Mutating a nanobody against a putative zinc ribbon protein

The target is a putative zinc ribbon domain-containing protein from Bacteroidota.

Target sequence: MKTTDMNICQNCGIPIRSMSDFGTYADGSANTDYCFDCYQDGLFTDHIITLEEKMARNIAIAQKLGMTRSKAHQMAKSKLRGLSRWHKSRKKVSSKKKEQGDT

Starting nanobody, numbered sequentially along the chain: QVQLVESGGGLVQAGGSLRLSCAASGSIEGPNPMGWYRQAPGKQRELVAAILRGGATLYADSVKGRFTISRDNAKNTVYLQMNSLKPGDTAVYYCNLPQKILYEIEQYWGQGTQVTVSS

Predicted starting complex, target first:
Amino acid sequence: MKTTDMNICQNCGIPIRSMSDFGTYADGSANTDYCFDCYQDGLFTDHIITLEEKMARNIAIAQKLGMTRSKAHQMAKSKLRGLSRWHKSRKKVSSKKKEQGDT
Amino acid sequence: QVQLVESGGGLVQAGGSLRLSCAASGSIEGPNPMGWYRQAPGKQRELVAAILRGGATLYADSVKGRFTISRDNAKNTVYLQMNSLKPGDTAVYYCNLPQKILYEIEQYWGQGTQVTVSS
Repeated sequence: MKTTDMNICQNCGIPIRSMSDFGTYADGSANTDYCFDCYQDGLFTDHIITLEEKMARNIAIAQKLGMTRSKAHQMAKSKLRGLSRWHKSRKKVSSKKKEQGDT
Repeated sequence: QVQLVESGGGLVQAGGSLRLSCAASGSIEGPNPMGWYRQAPGKQRELVAAILRGGATLYADSVKGRFTISRDNAKNTVYLQMNSLKPGDTAVYYCNLPQKILYEIEQYWGQGTQVTVSS
């Protein structure tokens, strides 16, 4: 499996190495695209809509943890930019497959 | 830093019950997912049960209907009620707490508590 398929949380970039660390759909089944913190009961747990917002929050947290601003920015860029949650060209195209039986 | 202390293990006859407890202490952010794993001699450690941040529970197929995980968030304590115990449940049971720190999940483990089920 590749990096995007190797159980990397597509919302926050964290590696997911245990089945108990996946996010969950409303029926309790695992969503292997996200970690337990990002996706619960079929919903994202944050209300962040854009990569810019997500980066700003992660940079602020990293600085509170003692990172320089430059390193915090570099890490946020490295960890977040490739994730499918924030890929602006992907979401609608792939989600269009959910034609959900309009017969 | 997080420390996990398990208790409640012991020797029990098949068909009996035990209740494991795991008290977590230290720097814990909110209700983290917590879980129980077990390792029998000569086998790999396996997930038994987990309770997620929102309260959803997961169980190994081999324990569904017999084991129940629960949590007391005020005490940062997770419990495993084990009913209808079988000799195959004999193992060291480990408490687990994953904690997300920005871009990493740190895994904390207890020292384990022995459960022995005699026939």

Every structure and binding outcome here is a prediction from a modelled interface, not a measurement.

1. The first round puts threonine in place of Leu52 and methionine in place of Leu58, both in the binder's CDR2. The leucines rest against the target's Thr24 and Ser20, respectively. Predicted binding is improved, and this becomes the running best. Thr52 only grazes target Thr24, Met58 has no steady partner, and binder Arg53 loses its packing against target Gln40, so the contacts do not explain the gain.

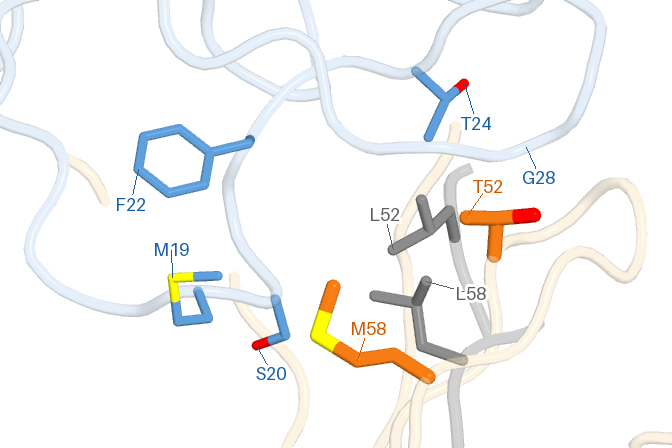
Thr52 and Met58 (orange) replace the leucines (gray) near target Met19, Ser20 and Thr24 (blue). Dashes in these pictures mark polar contacts in a single prediction; only those that persist from model to model count as bonds in the text.

2. In CDR3, methionine goes in place of Pro98 and histidine in place of Ile105. Both old residues touch target Phe36, and Ile105 also meets target Ile14 and Asp21. Predicted affinity is lower, and the mutations are dropped. The variant cannot be placed reliably on the target. A longer side chain at 98 or a more polar one at 105 may fit poorly around that aromatic ring.

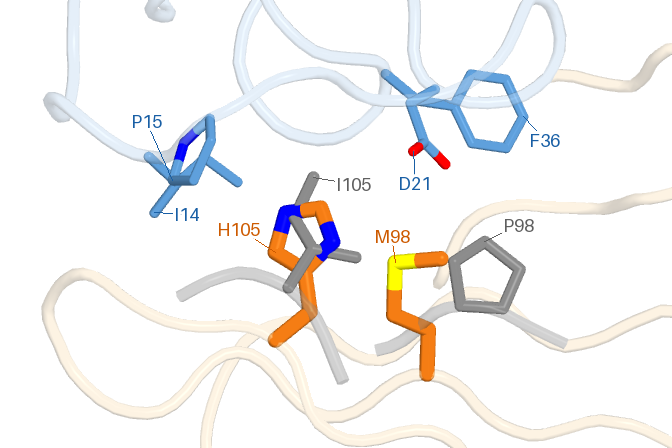
The Met98 and His105 mutations, with target Ile14, Asp21 and Phe36.

3. This round tries serine in place of Asn96, glutamine in place of Pro98 and glutamine in place of Leu102, all in CDR3. Asn96 has no steady contact, Pro98 touches target Phe36, and Leu102 lies against the target's helical Asn58, Ile61 and Ala62. Predicted binding is greatly reduced, so the running best stands. No dependable pose emerges. A polar amide on that largely nonpolar helix face is a plausible cause, though the mutations are not separated.

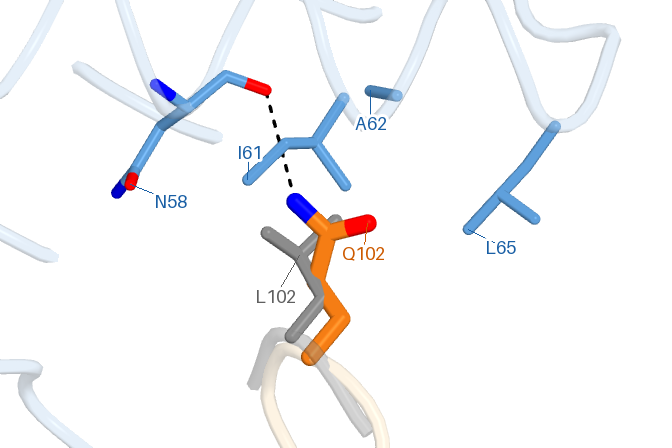
Glutamine in place of Leu102, with target Asn58, Ile61, Ala62 and Leu65.

4. Next come arginine in place of Pro31 (CDR1), glycine in place of Ala56 (CDR2) and aspartate in place of Gln107 (CDR3). On the target, the proline touches Gln40, the alanine brushes Gly28 and the glutamine hydrogen-bonds to Asp21. Predicted binding is essentially unchanged, and nothing is kept. Arg31 adds a backbone hydrogen bond with target Gln40 and reaches target Thr45, while Asp107 switches to a salt bridge with target Arg17. The new polar contacts may only repay the cost of shedding water.

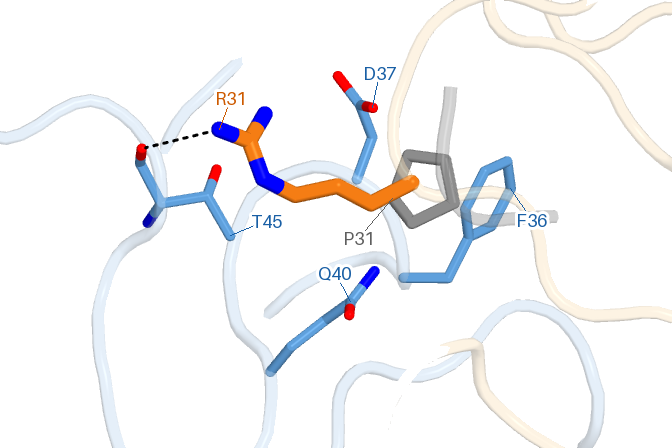
Arginine in place of Pro31, near target Gln40 and Thr45.

5. CDR3 receives histidine in place of Leu102 and leucine in place of Ile105. The former site contacts target Asn58, Ile61 and Ala62, the latter target Ile14, Asp21 and Phe36. The variant is expected to be a much weaker binder and is set aside. Its pose is uncertain. Histidine may be too polar for the helix face, or leucine's different branching may spoil the fit at 105.

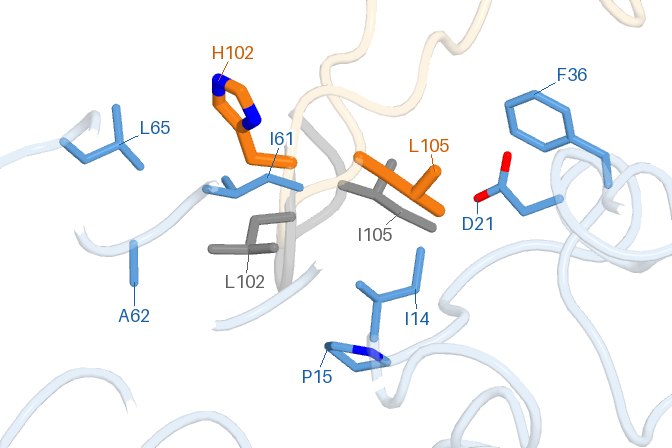
The His102 and Leu105 mutations, with target Ile14, Phe36, Ile61 and Ala62.

6. The mutations are asparagine in place of Pro31, alanine in place of Thr52 and methionine in place of Leu102. On the target, the proline meets Gln40, the threonine grazes Thr24, and the leucine covers Asn58, Ile61 and Ala62. Predicted affinity is higher, and all three enter the running best. Asn31 makes backbone hydrogen bonds with target Asp37 and Gln40 and bonds further to that aspartate, while Met102 trades target Asn58 for Leu65. Ala52 stays marginal. Either the new bonds or the more hydrophobic helix contact could be responsible.

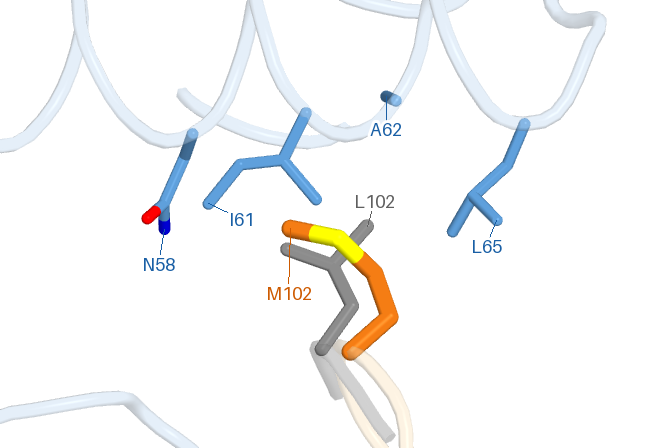
Methionine in place of Leu102, beside target Asn58, Ile61, Ala62 and Leu65.

7. Threonine goes in place of Ala52, which skims target Thr24, and asparagine in place of Pro98, which sits against target Asp21 and Phe36. The pair is predicted to destabilize the complex and is dropped. Thr52 settles on target Thr24, and Asn98 hydrogen-bonds to target Asp21. However, binder Tyr37 and Gln107 lose their bonds to target Ser18 and Asp21, and Asn31 shifts a bond from target Asp37 to Thr45. The losses may outweigh the gains.

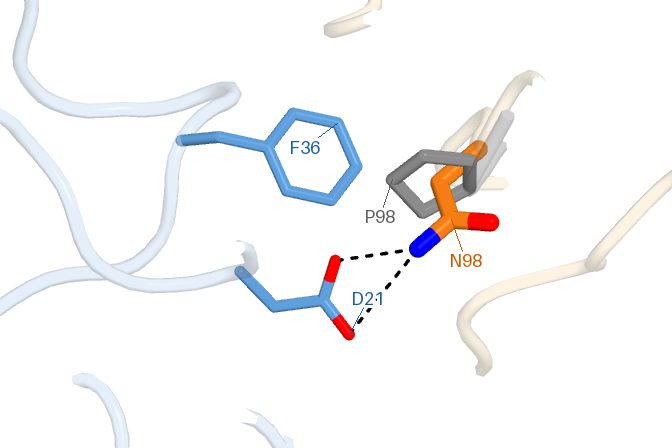
Asparagine in place of Pro98, with target Asp21 and Phe36.

8. This round puts valine in place of Pro33 in CDR1 and tyrosine in place of Glu106 in CDR3. Pro33 leans on target Phe36, whereas Glu106 has no lasting contact. Predicted affinity is far lower, and neither is kept. Val33 only brushes target Ser20, Phe36 and Gln40, and Tyr106 finds no partner. Asn31 loses a bond to target Asp37 and Pro98 leaves target Asp21, suggesting that the loops sit less snugly.

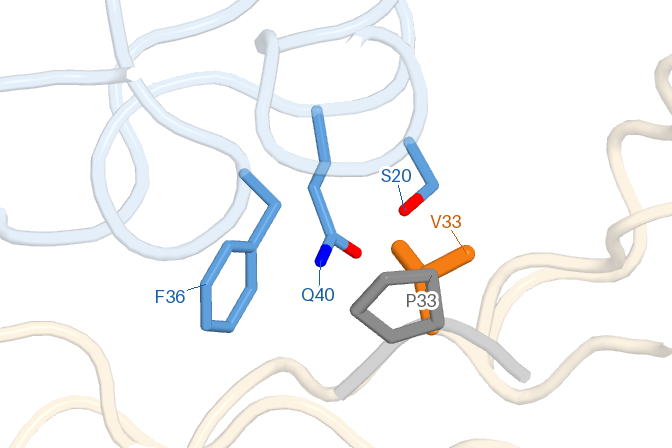
Valine in place of Pro33, near target Ser20, Phe36 and Gln40.

9. The binder takes leucine in place of Gly30 (CDR1) and isoleucine in place of Arg53 (CDR2). The old residues make only glancing contact with target Asp37 and Gln40, respectively. Predicted binding is about unchanged, and the running best stays. Neither newcomer engages the target appreciably, and Asn31 loses its backbone bond with target Asp37. These sites seem too peripheral to reward hydrophobic side chains.

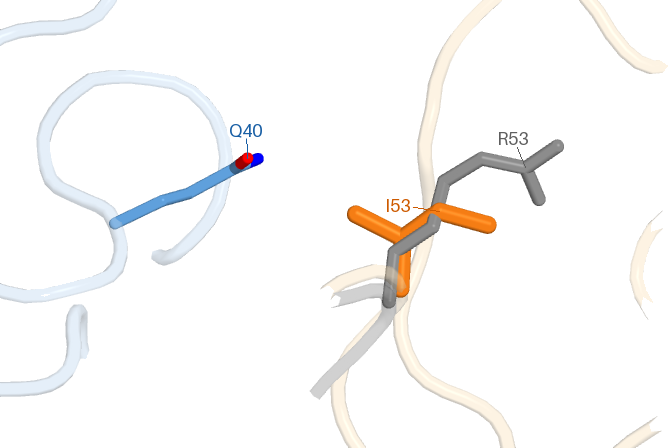
Isoleucine in place of Arg53, beside target Gln40.

10. Here the design has isoleucine in place of Asn31, leucine in place of Met58 and glutamate in place of Gln107. On the target, the asparagine bonds with Asp37 and Gln40, the methionine now touches Met19, and the glutamine bonds to Asp21. Predicted binding is reduced, so the set is discarded. Ile31 touches target Gln40 and Thr45 without hydrogen bonds, Leu58 has no steady partner, and Glu107 puts negative charge near target Asp21. Each could contribute.

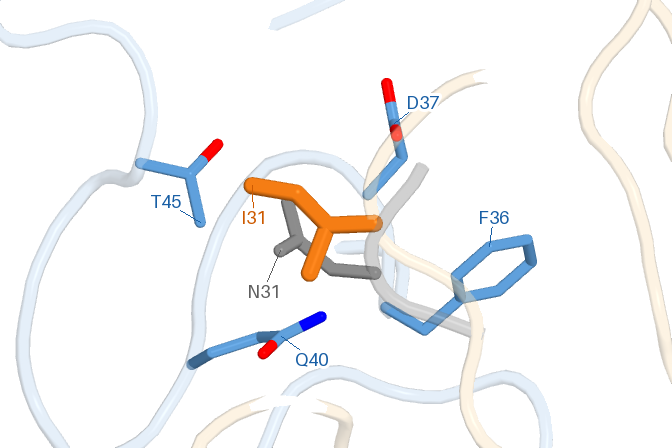
Isoleucine in place of Asn31, with target Asp37, Gln40 and Thr45.

11. This round combines valine in place of Pro33, threonine in place of Ala52 and leucine in place of Met102. Their respective target contacts beforehand are Phe36, Thr24 (faintly), and the helix at Ile61, Ala62 and Leu65. The result is expected to be a weaker binder and is not kept. All three retain those partners, with Thr52 adding target Gln40 and Leu102 adding target Asn58. The cost may lie elsewhere, as Asn31 swaps a bond from target Asp37 to Thr45 and Pro98 leaves target Asp21.

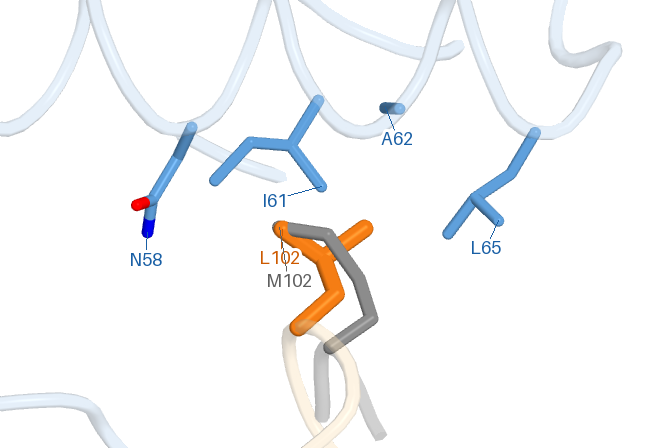
Leucine in place of Met102, with target Asn58, Ile61, Ala62 and Leu65.

12. Proline goes in place of Asn31, valine in place of Pro33 and threonine in place of Ala52. In that order, the old residues bond with target Asp37 and Gln40, touch target Phe36 and skim target Thr24. Predicted affinity is lower, and the running best holds. Val33 keeps its partner and Thr52 gains a hydrogen bond to target Asp41, but Pro31 merely rests against target Asp37 and Thr45. Proline cannot donate hydrogen bonds, which may matter here.

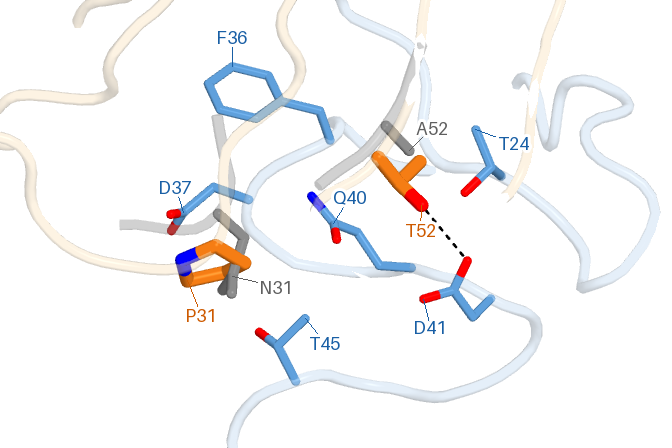
The Pro31 and Thr52 mutations, with target Thr24, Asp37, Gln40 and Asp41.

13. Proline in place of Asn31 is paired with asparagine in place of Pro98. Asn31 bonds with target Asp37 and Gln40, and Pro98 contacts target Asp21 and Phe36. The mutations are predicted to destabilize the complex and are left behind. Pro31 touches the same partners without bonding, and Asn98 gains a bond to target Asp21 as binder Gln107 loses its own. A net loss of hydrogen bonding is a likely reason.

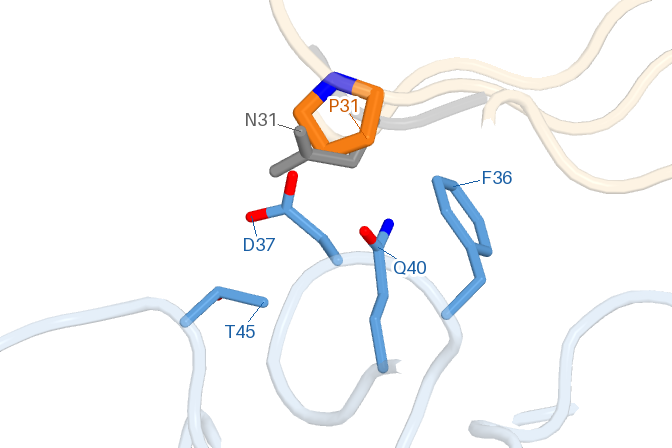
Proline in place of Asn31, near target Asp37 and Gln40.

14. The next variant carries isoleucine in place of Asn31, alanine in place of Pro98 and glutamate in place of Gln107. On the target, the asparagine bonds with Asp37 and Gln40, the proline touches Asp21 and Phe36, and the glutamine bonds to Asp21. Predicted binding is sharply reduced, and nothing carries forward. No trustworthy pose is available, but a smaller residue at 98 may compound the lost bonds and charge repulsion suggested by round 10.

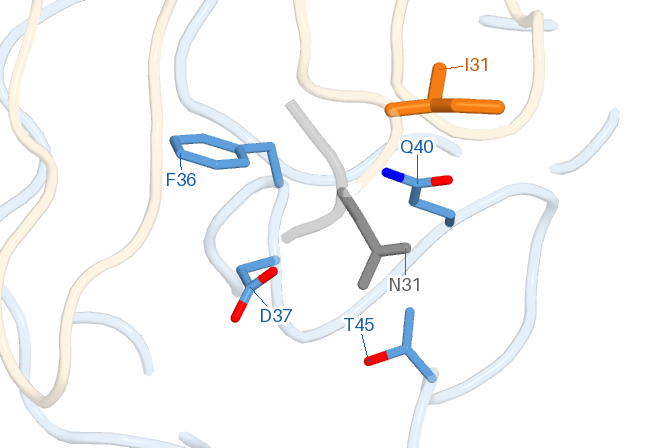
Isoleucine in place of Asn31, laid onto the earlier design's pose near target Asp37 and Gln40.

15. CDR1 gets proline in place of Asn31 and valine in place of Pro33. Asn31 bonds with target Asp37 and Gln40, while Pro33 lies against target Phe36. A far weaker binder is expected, so both are dropped. The model settles on no clear binding mode. Moving a rigid proline along the loop could reshape it as well as remove hydrogen bonds.

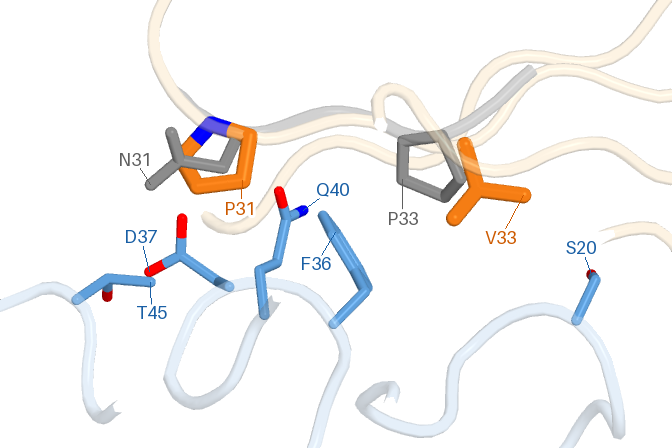
The Pro31 and Val33 mutations, with target Phe36, Asp37 and Gln40.

16. This round uses proline in place of Asn31, leucine in place of Met58 and glutamate in place of Gln107. The old target partners are Asp37 and Gln40 for the first, Met19 for the second and Asp21 for the third. Predicted affinity is lower, leaving the running best as it is. Pro31 makes only faint contacts, Leu58 makes no steady ones, and Glu107 sits near target Asp21. As in round 10, lost contacts and like charges are plausible causes.

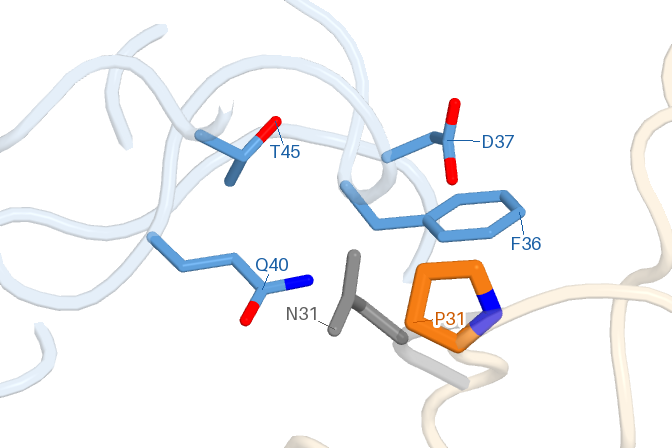
Proline in place of Asn31, with target Phe36, Asp37 and Gln40.

17. Valine goes in place of Pro33, threonine in place of Ala52 and asparagine in place of Pro98. Both prolines touch target Phe36, Pro98 also meets target Asp21, and Ala52 grazes target Thr24. Predicted binding is greatly improved, making this the running best. Val33 and Thr52 both contact target Phe36, Thr52 hydrogen-bonds to target Gln40, and Asn98 bonds to target Ser18 and Asp21. Binder framework Tyr37 gains a bond to the backbone of target Ser20, although Asn31 loses its backbone bonds and Gln107 its bond to target Asp21. Each mutation has appeared in variants with lower predicted affinity, so together they probably let the binder seat differently.

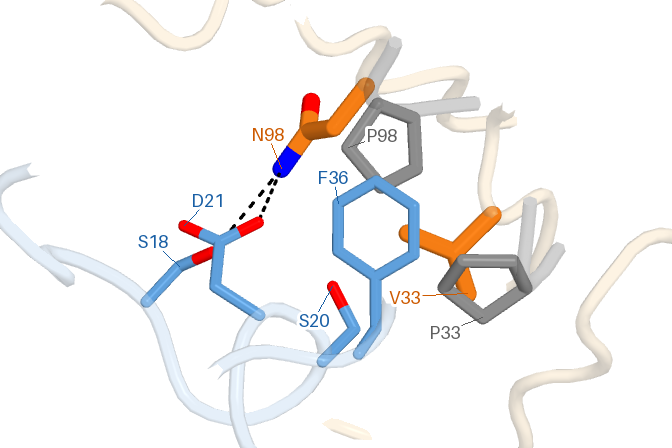
The Val33 and Asn98 mutations, with target Ser18, Ser20, Asp21 and Phe36.

18. The mutations are phenylalanine in place of Gly54 and glutamine in place of Thr57 in CDR2, plus phenylalanine in place of Ile105. On the target, the glycine brushes Gln40, the threonine skims Thr24 and Gly28, and the isoleucine contacts Ile14, Asp21 and Phe36. They are predicted to destabilize the complex severely and are discarded. Phe54 meets target Gln40, Gln57 stays marginal and Phe105 adds target Cys35. Despite new hydrogen bonds elsewhere, binder Tyr37 loses its packing and backbone bond with target Ser20, and Thr52 leaves target Phe36. The added bulk may pry the interface out of position.

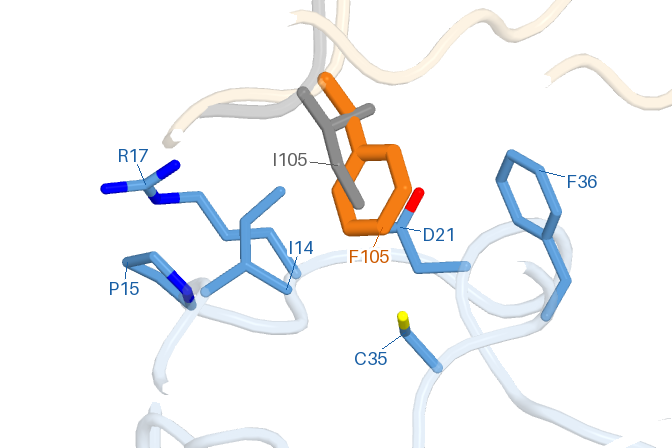
Phenylalanine in place of Ile105, with target Ile14, Asp21, Cys35 and Phe36.

19. CDR3 takes leucine in place of Met102, which lies on target Ile61, Ala62 and Leu65, and tyrosine in place of Glu106, which has no steady partner. The variant is expected to be a stronger binder and becomes the running best. Leu102 keeps those helix contacts and adds target Asn58, while Tyr106 remains unengaged. Leucine may fit better in this setting, but the same contacts did not rescue round 11, and an indirect effect of tyrosine is possible.

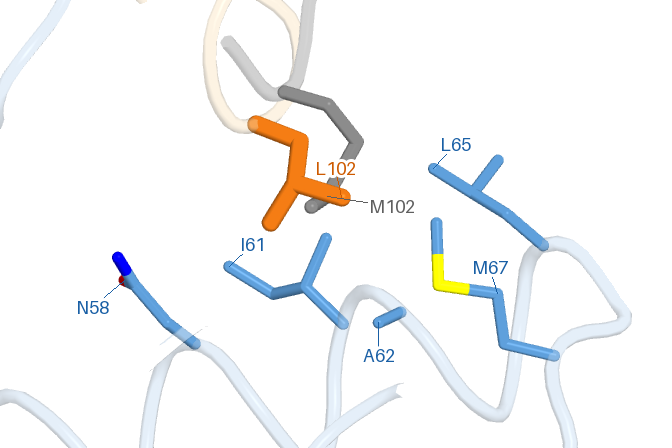
Leucine in place of Met102, among target Asn58, Ile61, Ala62, Leu65 and Met67.

The round 19 design is the overall best, with far higher predicted affinity than the start and a confidently modelled interface. It differs from the start by Asn31, Val33, Thr52, Met58, Asn98 and Tyr106.

Final sequence: QVQLVESGGGLVQAGGSLRLSCAASGSIEGNNVMGWYRQAPGKQRELVAAITRGGATMYADSVKGRFTISRDNAKNTVYLQMNSLKPGDTAVYYCNLNQKILYEIYQYWGQGTQVTVSS

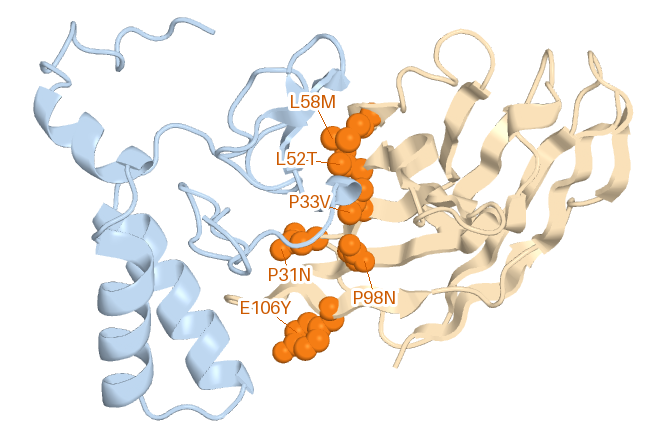
The final complex, with the target pale blue, the binder pale orange and the side chains that differ from the start as orange spheres.

For this target, the predictions favor moderately sized nonpolar side chains flanked by hydrogen bonds. Binder position 102 suits leucine or methionine against the target helix at Ile61, Ala62 and Leu65, with Tyr103 alongside bonding to target Asn58. Ile105 covers target Ile14, and Met58 reaches target Met19. Lys100 and Glu104 form salt bridges with target Asp37 and Arg17, though neither is tested by mutation.

Around target Phe36 and Gln40, the favored arrangement is compact Val33 and Thr52 together with Asn98, whose neutral amide joins binder Tyr37 and Asn96 in bonding to the target's Ser18, Ser20 and Asp21 patch. Those three mutations are best treated as a set, since partial versions made from the round 6 design all have lower predicted affinity. Asparagine is also favored at binder position 31, beside target Asp37.

The predictions argue against polar residues at 102, glutamate at 107 near target Asp21, and added aromatic bulk at 54 and 105. Each of these warnings comes from mutations made in combination, so the blame for any single position remains an inference.